Editing a nanobody against a DUF2249 domain-containing protein

A helical arginine stands out at the binding site of this target, a DUF2249 domain-containing protein from Pseudomonadota, offering a positive charge beside a surface rich in leucine and proline. Every structure and verdict here comes from computational prediction of the interface, with no affinity measured.

Target sequence: MKLRRILDVSQLEPCEPLERVLATLPTLQPGEYLQVLHRMEPHLLYPILTRTGYAWKTKSGQTTLIEIYIWRSDDHQAQLAVQTDAA

Starting nanobody: ELQLVESGGGLVQAGGSLTVSCAASGRTLKDFLAGWSRQAPGKERELVAGIFSSGLTFYADSVKGRFTISRDNAKNTLYLQMNSLKPEDTAMYYCAAIDDDNGFDFDDDDDTYWGQGTQVTVSG

Predicted complex (target, then binder):
């Protein structure tokens, strides 16, 4: 089972990161989470995630300014994987 | 600058359908992240649906499969087709557009253009 999917949006034009994330999320398989590499905190993204059925965790990144881990709210396997990988 | 005017609201029975429209003027709606929000009495405004300039759409879980957002670029108009309406859908529906040039900076700036709203009431 593939647990992690990486999406680097740190070099994209304004609004492209939001669109790319929202285009990718429906393709997540059971047990997968998305790790988004971003250069700034995308405050517009969070209300959309909440209303569209996703949970997230944002932390300071090593390569980019922030990393956002996103998974389906009802996907307990993905949630556990994020707790391990983003700890 | 960008102006948004909603229309098409009204009273409809539960299980019914309704289309609300948002006519844009001053600027081209296609250049924005456009969408619909709604606010019921005593509740916070909530996202309903959005559409990017590319045509990518997204929906709140509560309306997914029942509502369809679309944009007619020739008419500079945004639509929300609402099917299988429930009393819980009763709200003032607002058209909104977010300018790409300001999309990620929320430092006290209100970069969102809002219409005046159109009332949808679902009896049932």
């Amino acid at each position: 089972m593939k647990l992690r999917r990486i999406l680097d949006v740190s070099q994209l034009e304004p609004c492209e990161p939001l669109e790319r994330v929202l285009a990718t999320l429906p393709t997540l398989q059971p047990g997968e989470y998305l790790q988004v590499l971003h250069r700034m905190e995308p405050h517009l993204l969070y209300p959309i995630l909440t209303r569209t059925g996703y949970a997230w965790k944002t932390k300071s990144g090593q390569t980019t300014l922030i990393e956002i881990y996103i998974w389906r709210s009802d996907d307990h396997q993905a949630q556990l994987a994020v707790q391990t990988d983003a700890a | 600058e960008l102006q948004l005017v909603e229309s098409g609201g009204g009273l409809v029975q539960a299980g019914g359908s309704l289309t609300v429209s948002c006519a844009a003027s001053g600027r081209t709606l296609k250049d924005f992240l456009a969408g619909w929000s709604r606010q019921a009495p005593g509740k916070e405004r909530e996202l309903v649906a959005g559409i990017f300039s590319s045509g990518l759409t997204f929906y709140a879980d509560s309306v997914k499969g029942r509502f369809t957002i679309s944009r007619d670029n020739a008419k500079n108009t945004l639509y929300l087709q609402m099917n299988s309406l429930k009393p819980e859908d009763t709200a003032m529906y607002y058209c909104a557009a977010i300018d790409d040039d300001n999309g990620f900076d929320f430092d006290d700036d209100d970069d969102t253009y809002w219409g005046q709203g159109t009332q949808v009431t679902v009896s049932g």

Numbering runs sequentially along each chain, without an antibody scheme. The arginine, target Arg51, meets the binder's framework, forming a salt bridge with Glu46 and a backbone hydrogen bond with Asp61. In the binder's CDR2 loop, Phe52, Leu56 and Phe58 cover target Leu18, Glu19, Leu22, Ala23 and Ile48 between them, while Ser54 hydrogen-bonds to Glu19. CDR3 reaches target Cys15, Pro17, Leu18 and Leu44. Each round edits the parent sequence, meaning the best nanobody so far, and is judged against it.

Q: In round 1, what do D100L and D109P do in CDR3?

A: They are predicted to boost binding greatly, and both enter the parent sequence. Binder Asp100 only grazes target Pro14 and Cys15, whereas Leu100 rests against Cys15, plausibly a better nonpolar match. Position 109 has no lasting contact before or after, but proline may stiffen the loop, so the credit cannot be divided.

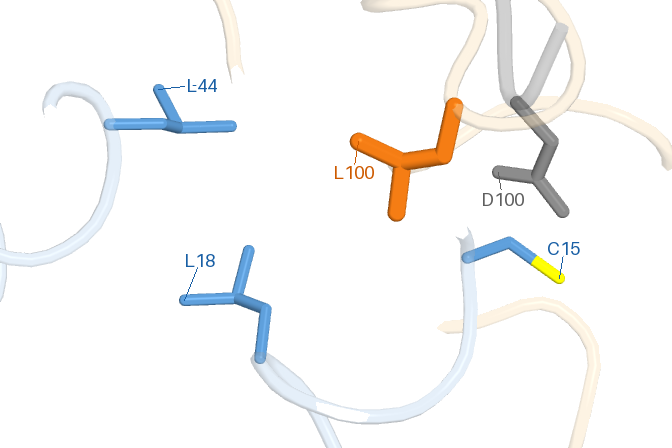
D100L is shown with target Cys15, Leu18 and Leu44, with the old side chain gray, the new one orange and target residues blue. Here and below, any dashes link polar atoms that lie close in one sampled model; some don't hold up in repeat predictions, and the text doesn't count them.

Q: How does round 2 fare with I98F, D101I and D107N?

A: The set is computed to be unfavorable and is dropped. Binder position 98 still lies against target Leu44, position 101 still skims target Cys15, and position 107 loses a faint touch on target His43. These small differences do not explain the decline.

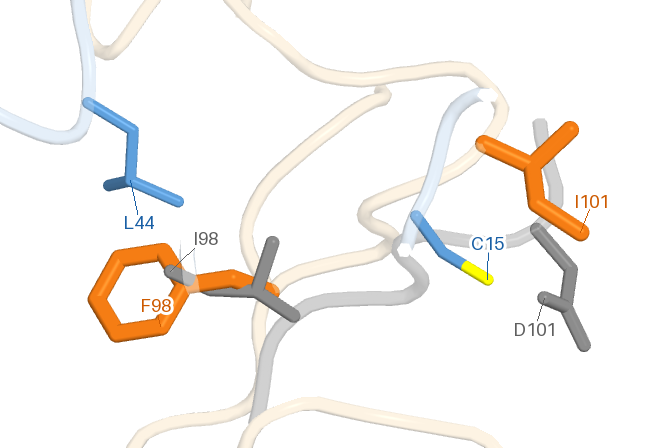
I98F and D101I appear with target Cys15 and Leu44.

Q: What comes of two tyrosines, D105Y and F106Y, in round 3?

A: Predicted binding is about the same, so the parent sequence stands. Both original residues make only glancing contact. Binder Tyr105 now meets target Pro14, while Tyr106 lies against target Pro17, Leu18, His38 and Pro42 and hydrogen-bonds to the Leu18 backbone. The added contact brings no evident benefit.

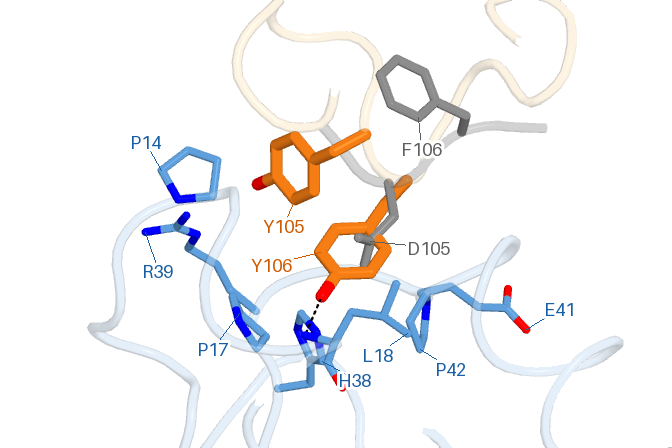
F106Y and D105Y are drawn with target residues including Pro14, Pro17, Leu18, His38 and Pro42.

Q: Round 4 pairs F52H with D101Y; what follows?

A: The pair is predicted to diminish binding sharply, and the complex cannot be modelled reliably. In the parent sequence, Phe52 covers target Leu18, Glu19 and Leu22, while Asp101 just brushes target Cys15. A smaller, more polar histidine may suit those leucines poorly, though the tyrosine could contribute.

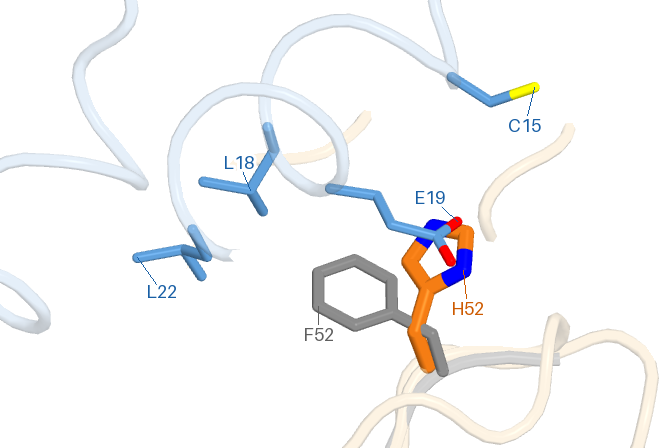
F52H is overlaid on the parent's pose beside target Cys15, Leu18, Glu19 and Leu22.

Q: What about F58M, L100V and F106L in round 5?

A: They are computed to be highly unfavorable, leaving no dependable binding geometry. Beforehand, binder Phe58 spans target Leu22 and Ile48, Leu100 meets target Cys15, and Phe106 grazes target His43 and Leu44. Removing two rings and shortening the leucine may leave this nonpolar surface poorly covered.

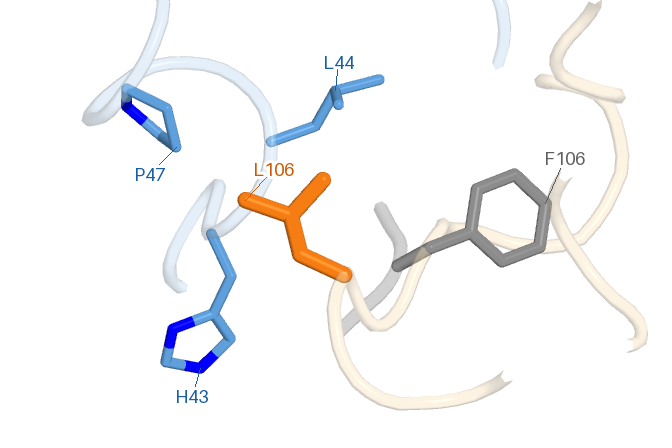
F106L is superimposed on the parent's pose with target His43, Leu44 and Pro47.

Q: How do L33I, L56W and L100F perform in round 6?

A: A large loss of binding is predicted. Binder Ile33, in CDR1, trades light touches on target Leu18 and Leu44 for contact with Cys15. Trp56 adds target Leu22, Phe100 adds target Leu44, and the unedited Asp105 gains target Met40. Contacts expand, so they do not account for the loss.

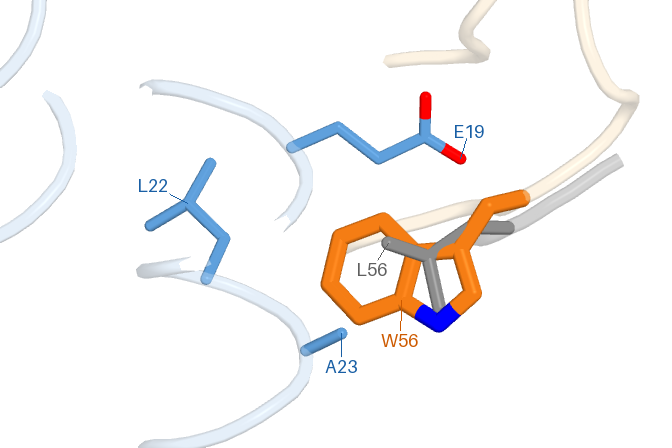
L56W is shown with target Glu19, Leu22 and Ala23.

Q: What happens when round 7 puts F52N, S54K and L56Q into CDR2?

A: The result is computed to be strongly unfavorable, and the nanobody's placement becomes uncertain. The original residues cover the target helix at Leu18, Glu19, Leu22 and Ala23, with binder Ser54 hydrogen-bonding to Glu19. Lysine could in principle pair with that glutamate, but three polar replacements probably sacrifice too much nonpolar fit.

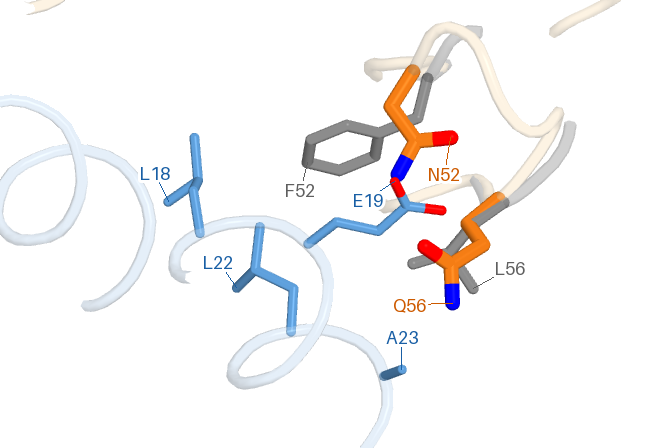
F52N and L56Q are overlaid on the parent's pose near target Leu18, Glu19, Leu22 and Ala23.

Q: Where do K30S and D105Y lead in round 8?

A: They are computed to be roughly neutral and are not kept. Binder position 30 has no stable contact either way. Asp105 skims target Glu41 and His43, and Tyr105 finds no lasting partner, which fits the lack of change.

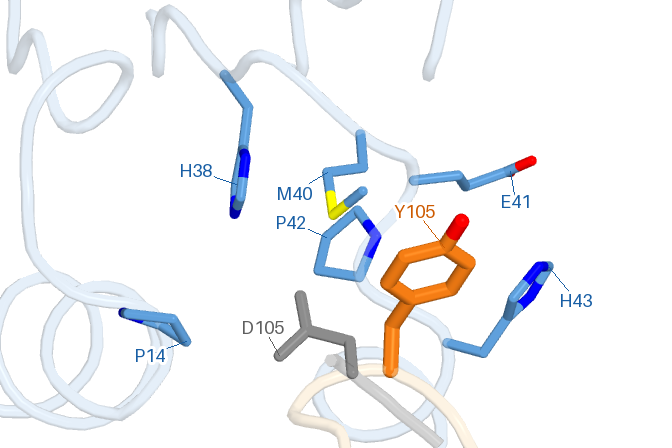
D105Y appears with target Pro14, His38 and Met40 through His43.

Q: In round 9, what is the effect of F106Y, D108S and D111F?

A: Together they are predicted to boost binding, and all join the parent sequence. Where binder Phe106 merely brushes target His43 and Leu44, Tyr106 nestles against Pro14, His38, Met40, Glu41 and Pro42, hydrogen-bonding to the Pro14 and His43 backbones. Neither aspartate has a steady partner, but Ser108 makes a backbone hydrogen bond with target Leu44, which Phe111 lightly touches. Since F106Y also appears in the neutral round 3, its value may depend on its neighbors.

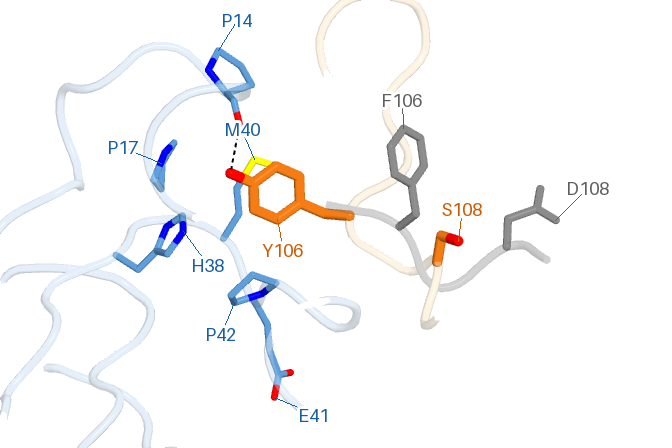
F106Y and D108S are drawn with target Pro14, Pro17, His38 and Met40 through Pro42.

Q: What does round 10 yield with F52H, Y106I and P109F?

A: These edits are predicted to diminish binding greatly, and no trustworthy complex emerges. Isoleucine lacks the ring and hydroxyl that binder Tyr106 presents around target Pro14, and Phe52 is again removed from the target's leucines. Replacing Pro109, which grazes target His43, Leu44 and Pro47, might also reshape CDR3.

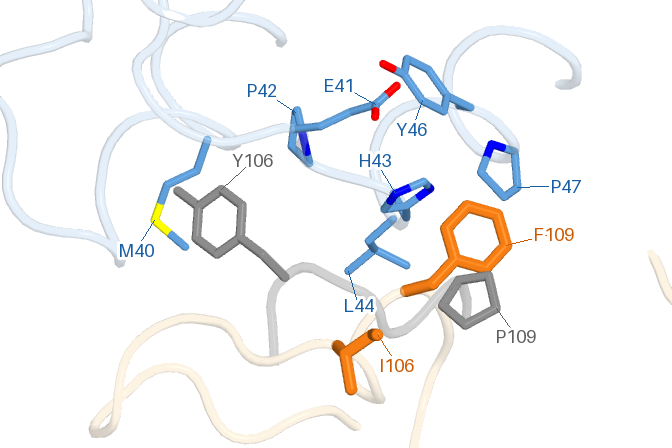
Y106I and P109F are laid onto the parent's pose with target Met40 through Leu44, Tyr46 and Pro47.

Q: How do S54D, L100T and F111Y turn out in round 11?

A: They are computed to be very unfavorable, with no reliable docking. Aspartate would put a negative charge where binder Ser54 bonds to target Glu19, suggesting repulsion. The other edits add hydroxyls where Leu100 meets target Cys15 and Phe111 skims target Leu44, which may also be costly.

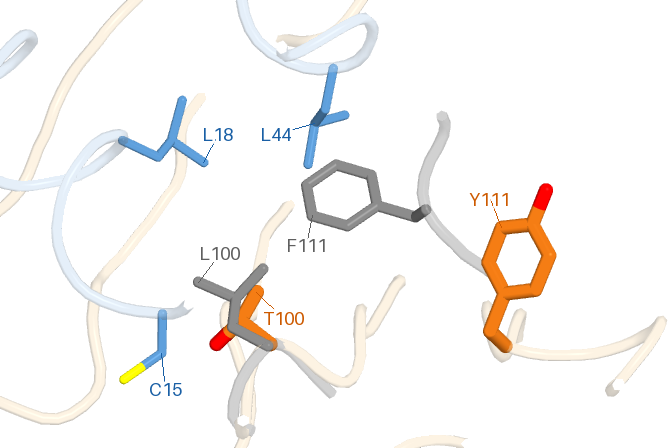
L100T and F111Y are overlaid on the parent's pose beside target Cys15, Leu18 and Leu44.

Q: Round 12 tries L56R and I98L; what is the verdict?

A: The pair is predicted to diminish binding steeply. Binder Arg56 gains a salt bridge to target Glu19 but gives up Leu22. Leu98 keeps the isoleucine's contact with target Leu44, while Tyr106 stops resting on target Pro14. The new charge pair apparently cannot make up for the disturbed packing.

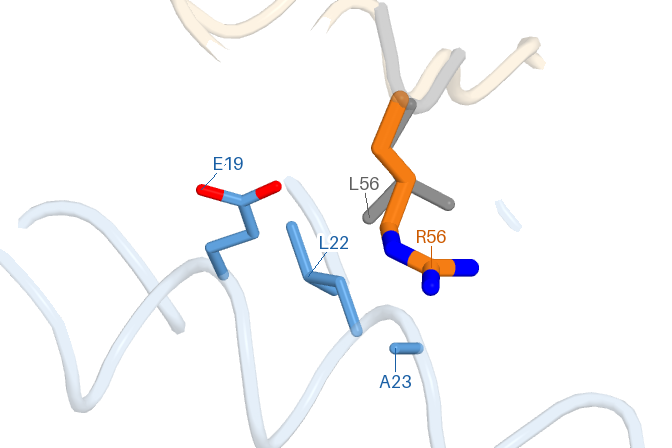
L56R appears beside target Glu19, Leu22 and Ala23.

Q: What results from D101R, D105Y and D107I in round 13?

A: The combination is computed to be favorable and becomes the parent sequence. Binder Arg101 keeps contact with target Cys15, and Ile107 still only grazes target His43. Unlike the unengaged Asp105, Tyr105 settles against target Leu18, Pro42 and Leu44 and hydrogen-bonds to the backbones of Pro14, His43 and Leu44. Binder Pro109 now presses on target His43 and Pro47, while Ser108 loses its backbone bond. D105Y brings no gain in the combinations of rounds 3 and 8, so the surrounding loop probably matters.

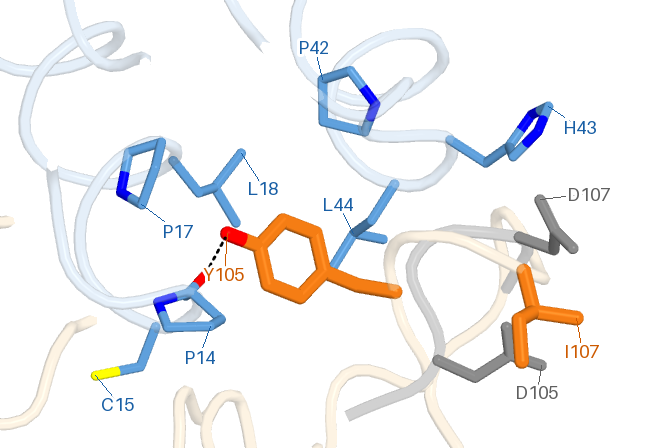
D105Y and D107I are shown with target residues including Pro14, Leu18 and Pro42 through Leu44, with the old binder laid onto the new pose.

Q: In round 14, how do F52M, Y105W and D110F compare?

A: They are computed to be strongly unfavorable. Binder Trp105 retains the tyrosine's contacts and adds target Pro17, and position 110 still skims target Leu44. However, Met52 loses target Leu22, which binder Leu56 picks up, and Tyr106 loses target Glu41. The missing Phe52 ring is a plausible cause, though it is not isolated.

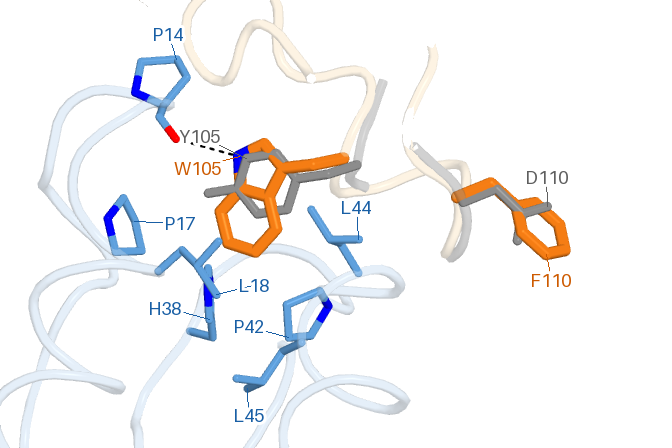
Y105W and D110F are drawn with target residues including Pro14, Pro17, Leu18, Pro42 and Leu44.

Q: What do L33V, I107Y and S108H bring in round 15?

A: Predicted binding is greatly diminished. Binder Val33 loses the leucine's faint contacts, Tyr107 gains target Met40, and His108 remains marginal. Elsewhere, Tyr106 loses its hydrogen bond to target Pro14 and its contact with Glu41, and Pro109 leaves target Pro47. The edits seem to unsettle their neighbors.

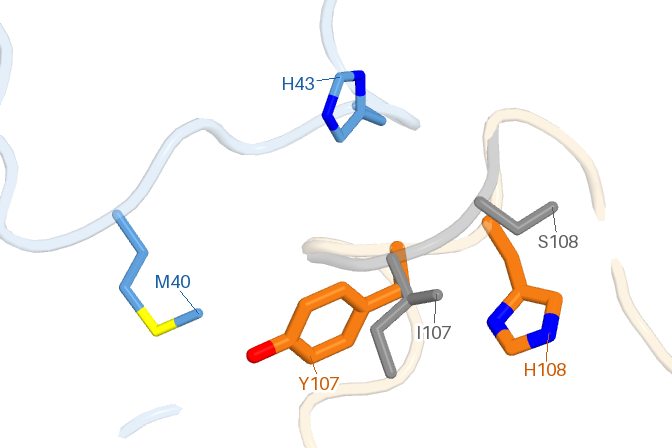
I107Y and S108H appear with target Met40 and His43.

Q: How does round 16 go with S54H, L100Y and P109N?

A: It is computed to be highly unfavorable, with no convincing bound arrangement. In the parent sequence, Ser54 bonds to target Glu19, Leu100 covers target Cys15 and Leu18, and Pro109 meets target His43 and Pro47. The larger rings may crowd their sites, and asparagine may loosen the loop.

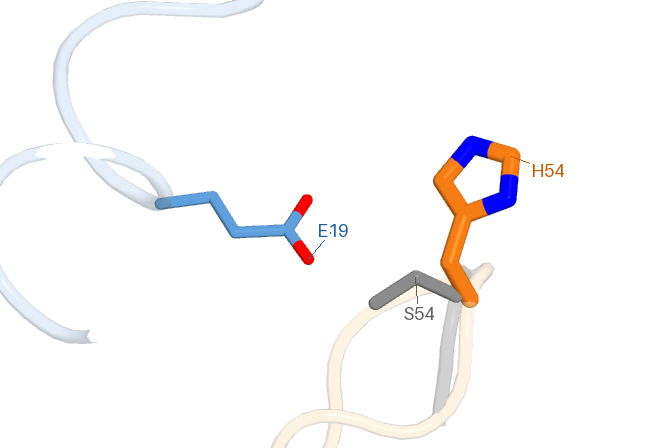
S54H is superimposed on the parent's pose next to target Glu19.

Q: What follows from Y59N, Y106N and F111R in round 17?

A: The trio is predicted to diminish binding severely. Binder position 59 still brushes target Thr52, but Asn106 exchanges the tyrosine's whole network for a light touch on target His43, and Arg111 abandons target Leu44. Binder Leu100 also loses its packing, and Tyr105 shifts from target Leu44 toward Pro17 and His38. The two replaced CDR3 rings probably help seat the loop.

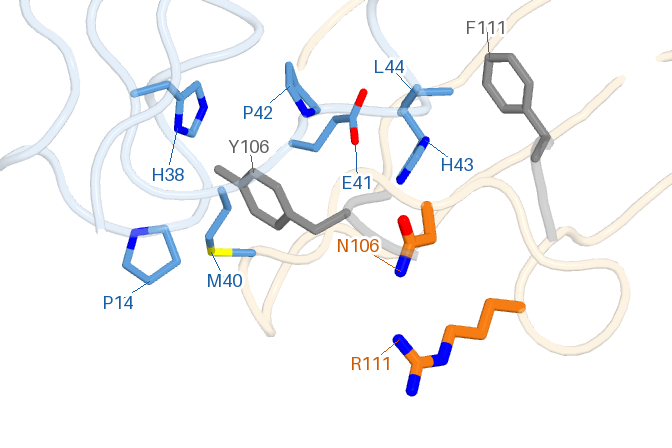
Y106N and F111R are shown with target Pro14, His38 and Met40 through Leu44.

Q: Round 18 combines L33M, Y106M and S108E; with what result?

A: The set is computed to be very unfavorable, and its position on the target is unresolved. Binder Leu33 and Ser108 have only slight contacts beforehand, so suspicion falls on replacing Tyr106, whose ring and hydroxyl methionine cannot mimic. The added negative charge could matter too.

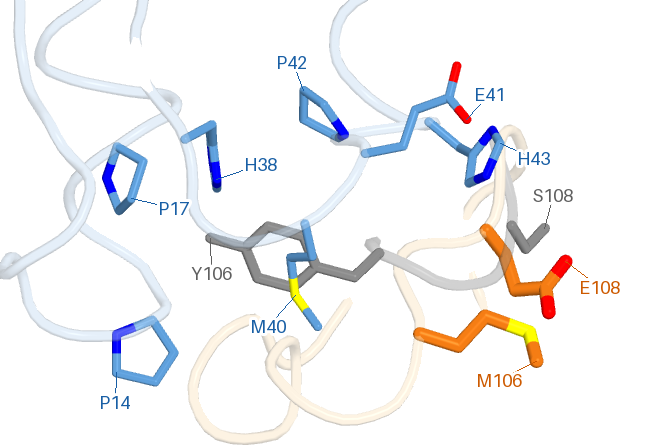
Y106M and S108E are overlaid on the parent's pose with target Pro14, Pro17, His38 and Met40 through His43.

Q: What do R101L and D110F do in round 19?

A: They are predicted to diminish binding and are set aside. Binder position 101 still meets target Cys15, and position 110 still grazes target Leu44. Ser108 regains its backbone bond to Leu44, but Tyr106 loses both its packing and its hydrogen bond at target Pro14, suggesting an indirect cost.

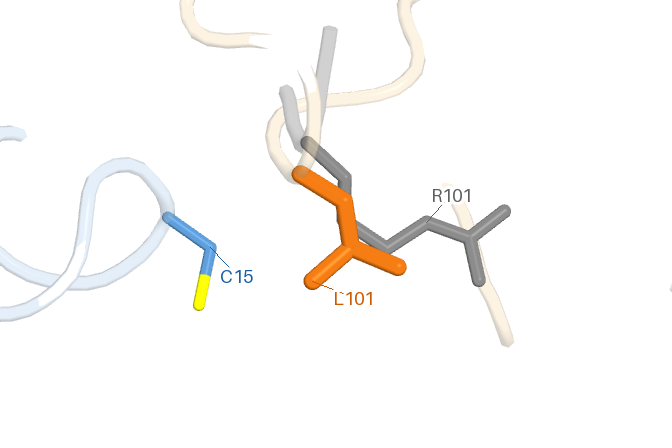
R101L is drawn beside target Cys15.

The best design overall is the parent sequence from round 13. It carries D100L, D101R, D105Y, F106Y, D107I, D108S, D109P and D111F, all in CDR3, and is predicted to bind far better than the start, with a confidently modelled interface.

Final nanobody: ELQLVESGGGLVQAGGSLTVSCAASGRTLKDFLAGWSRQAPGKERELVAGIFSSGLTFYADSVKGRFTISRDNAKNTLYLQMNSLKPEDTAMYYCAAIDLRNGFYYISPDFTYWGQGTQVTVSG

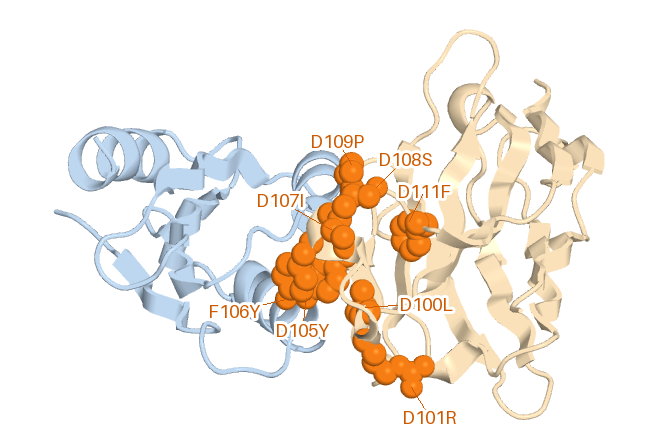
The whole final complex shows the target in pale blue and the binder in pale orange, with side chains that differ from the start as orange spheres.

For this target, the predictions favor keeping the binder's CDR2 face: phenylalanines at 52 and 58 and leucine at 56 over the target's helices, with a small serine at 54 for target Glu19. Framework Glu46, Leu47 and Asp61 hold target Arg51, although no round tests them.

In CDR3, they favor fewer aspartates, with Leu100 against target Cys15 and Leu18, Ile98 and Phe111 on target Leu44, and Pro109 against target His43 and Pro47. Tyrosines at binder positions 105 and 106 combine ring packing with hydrogen bonds to the target backbone. Because the edits come in groups, each preference is an inference. The predictions disfavor combinations that replace binder Phe52, Ser54, Leu56, Leu100 or Tyr106, and they give little reason to add bulk or a salt bridge at the expense of existing packing.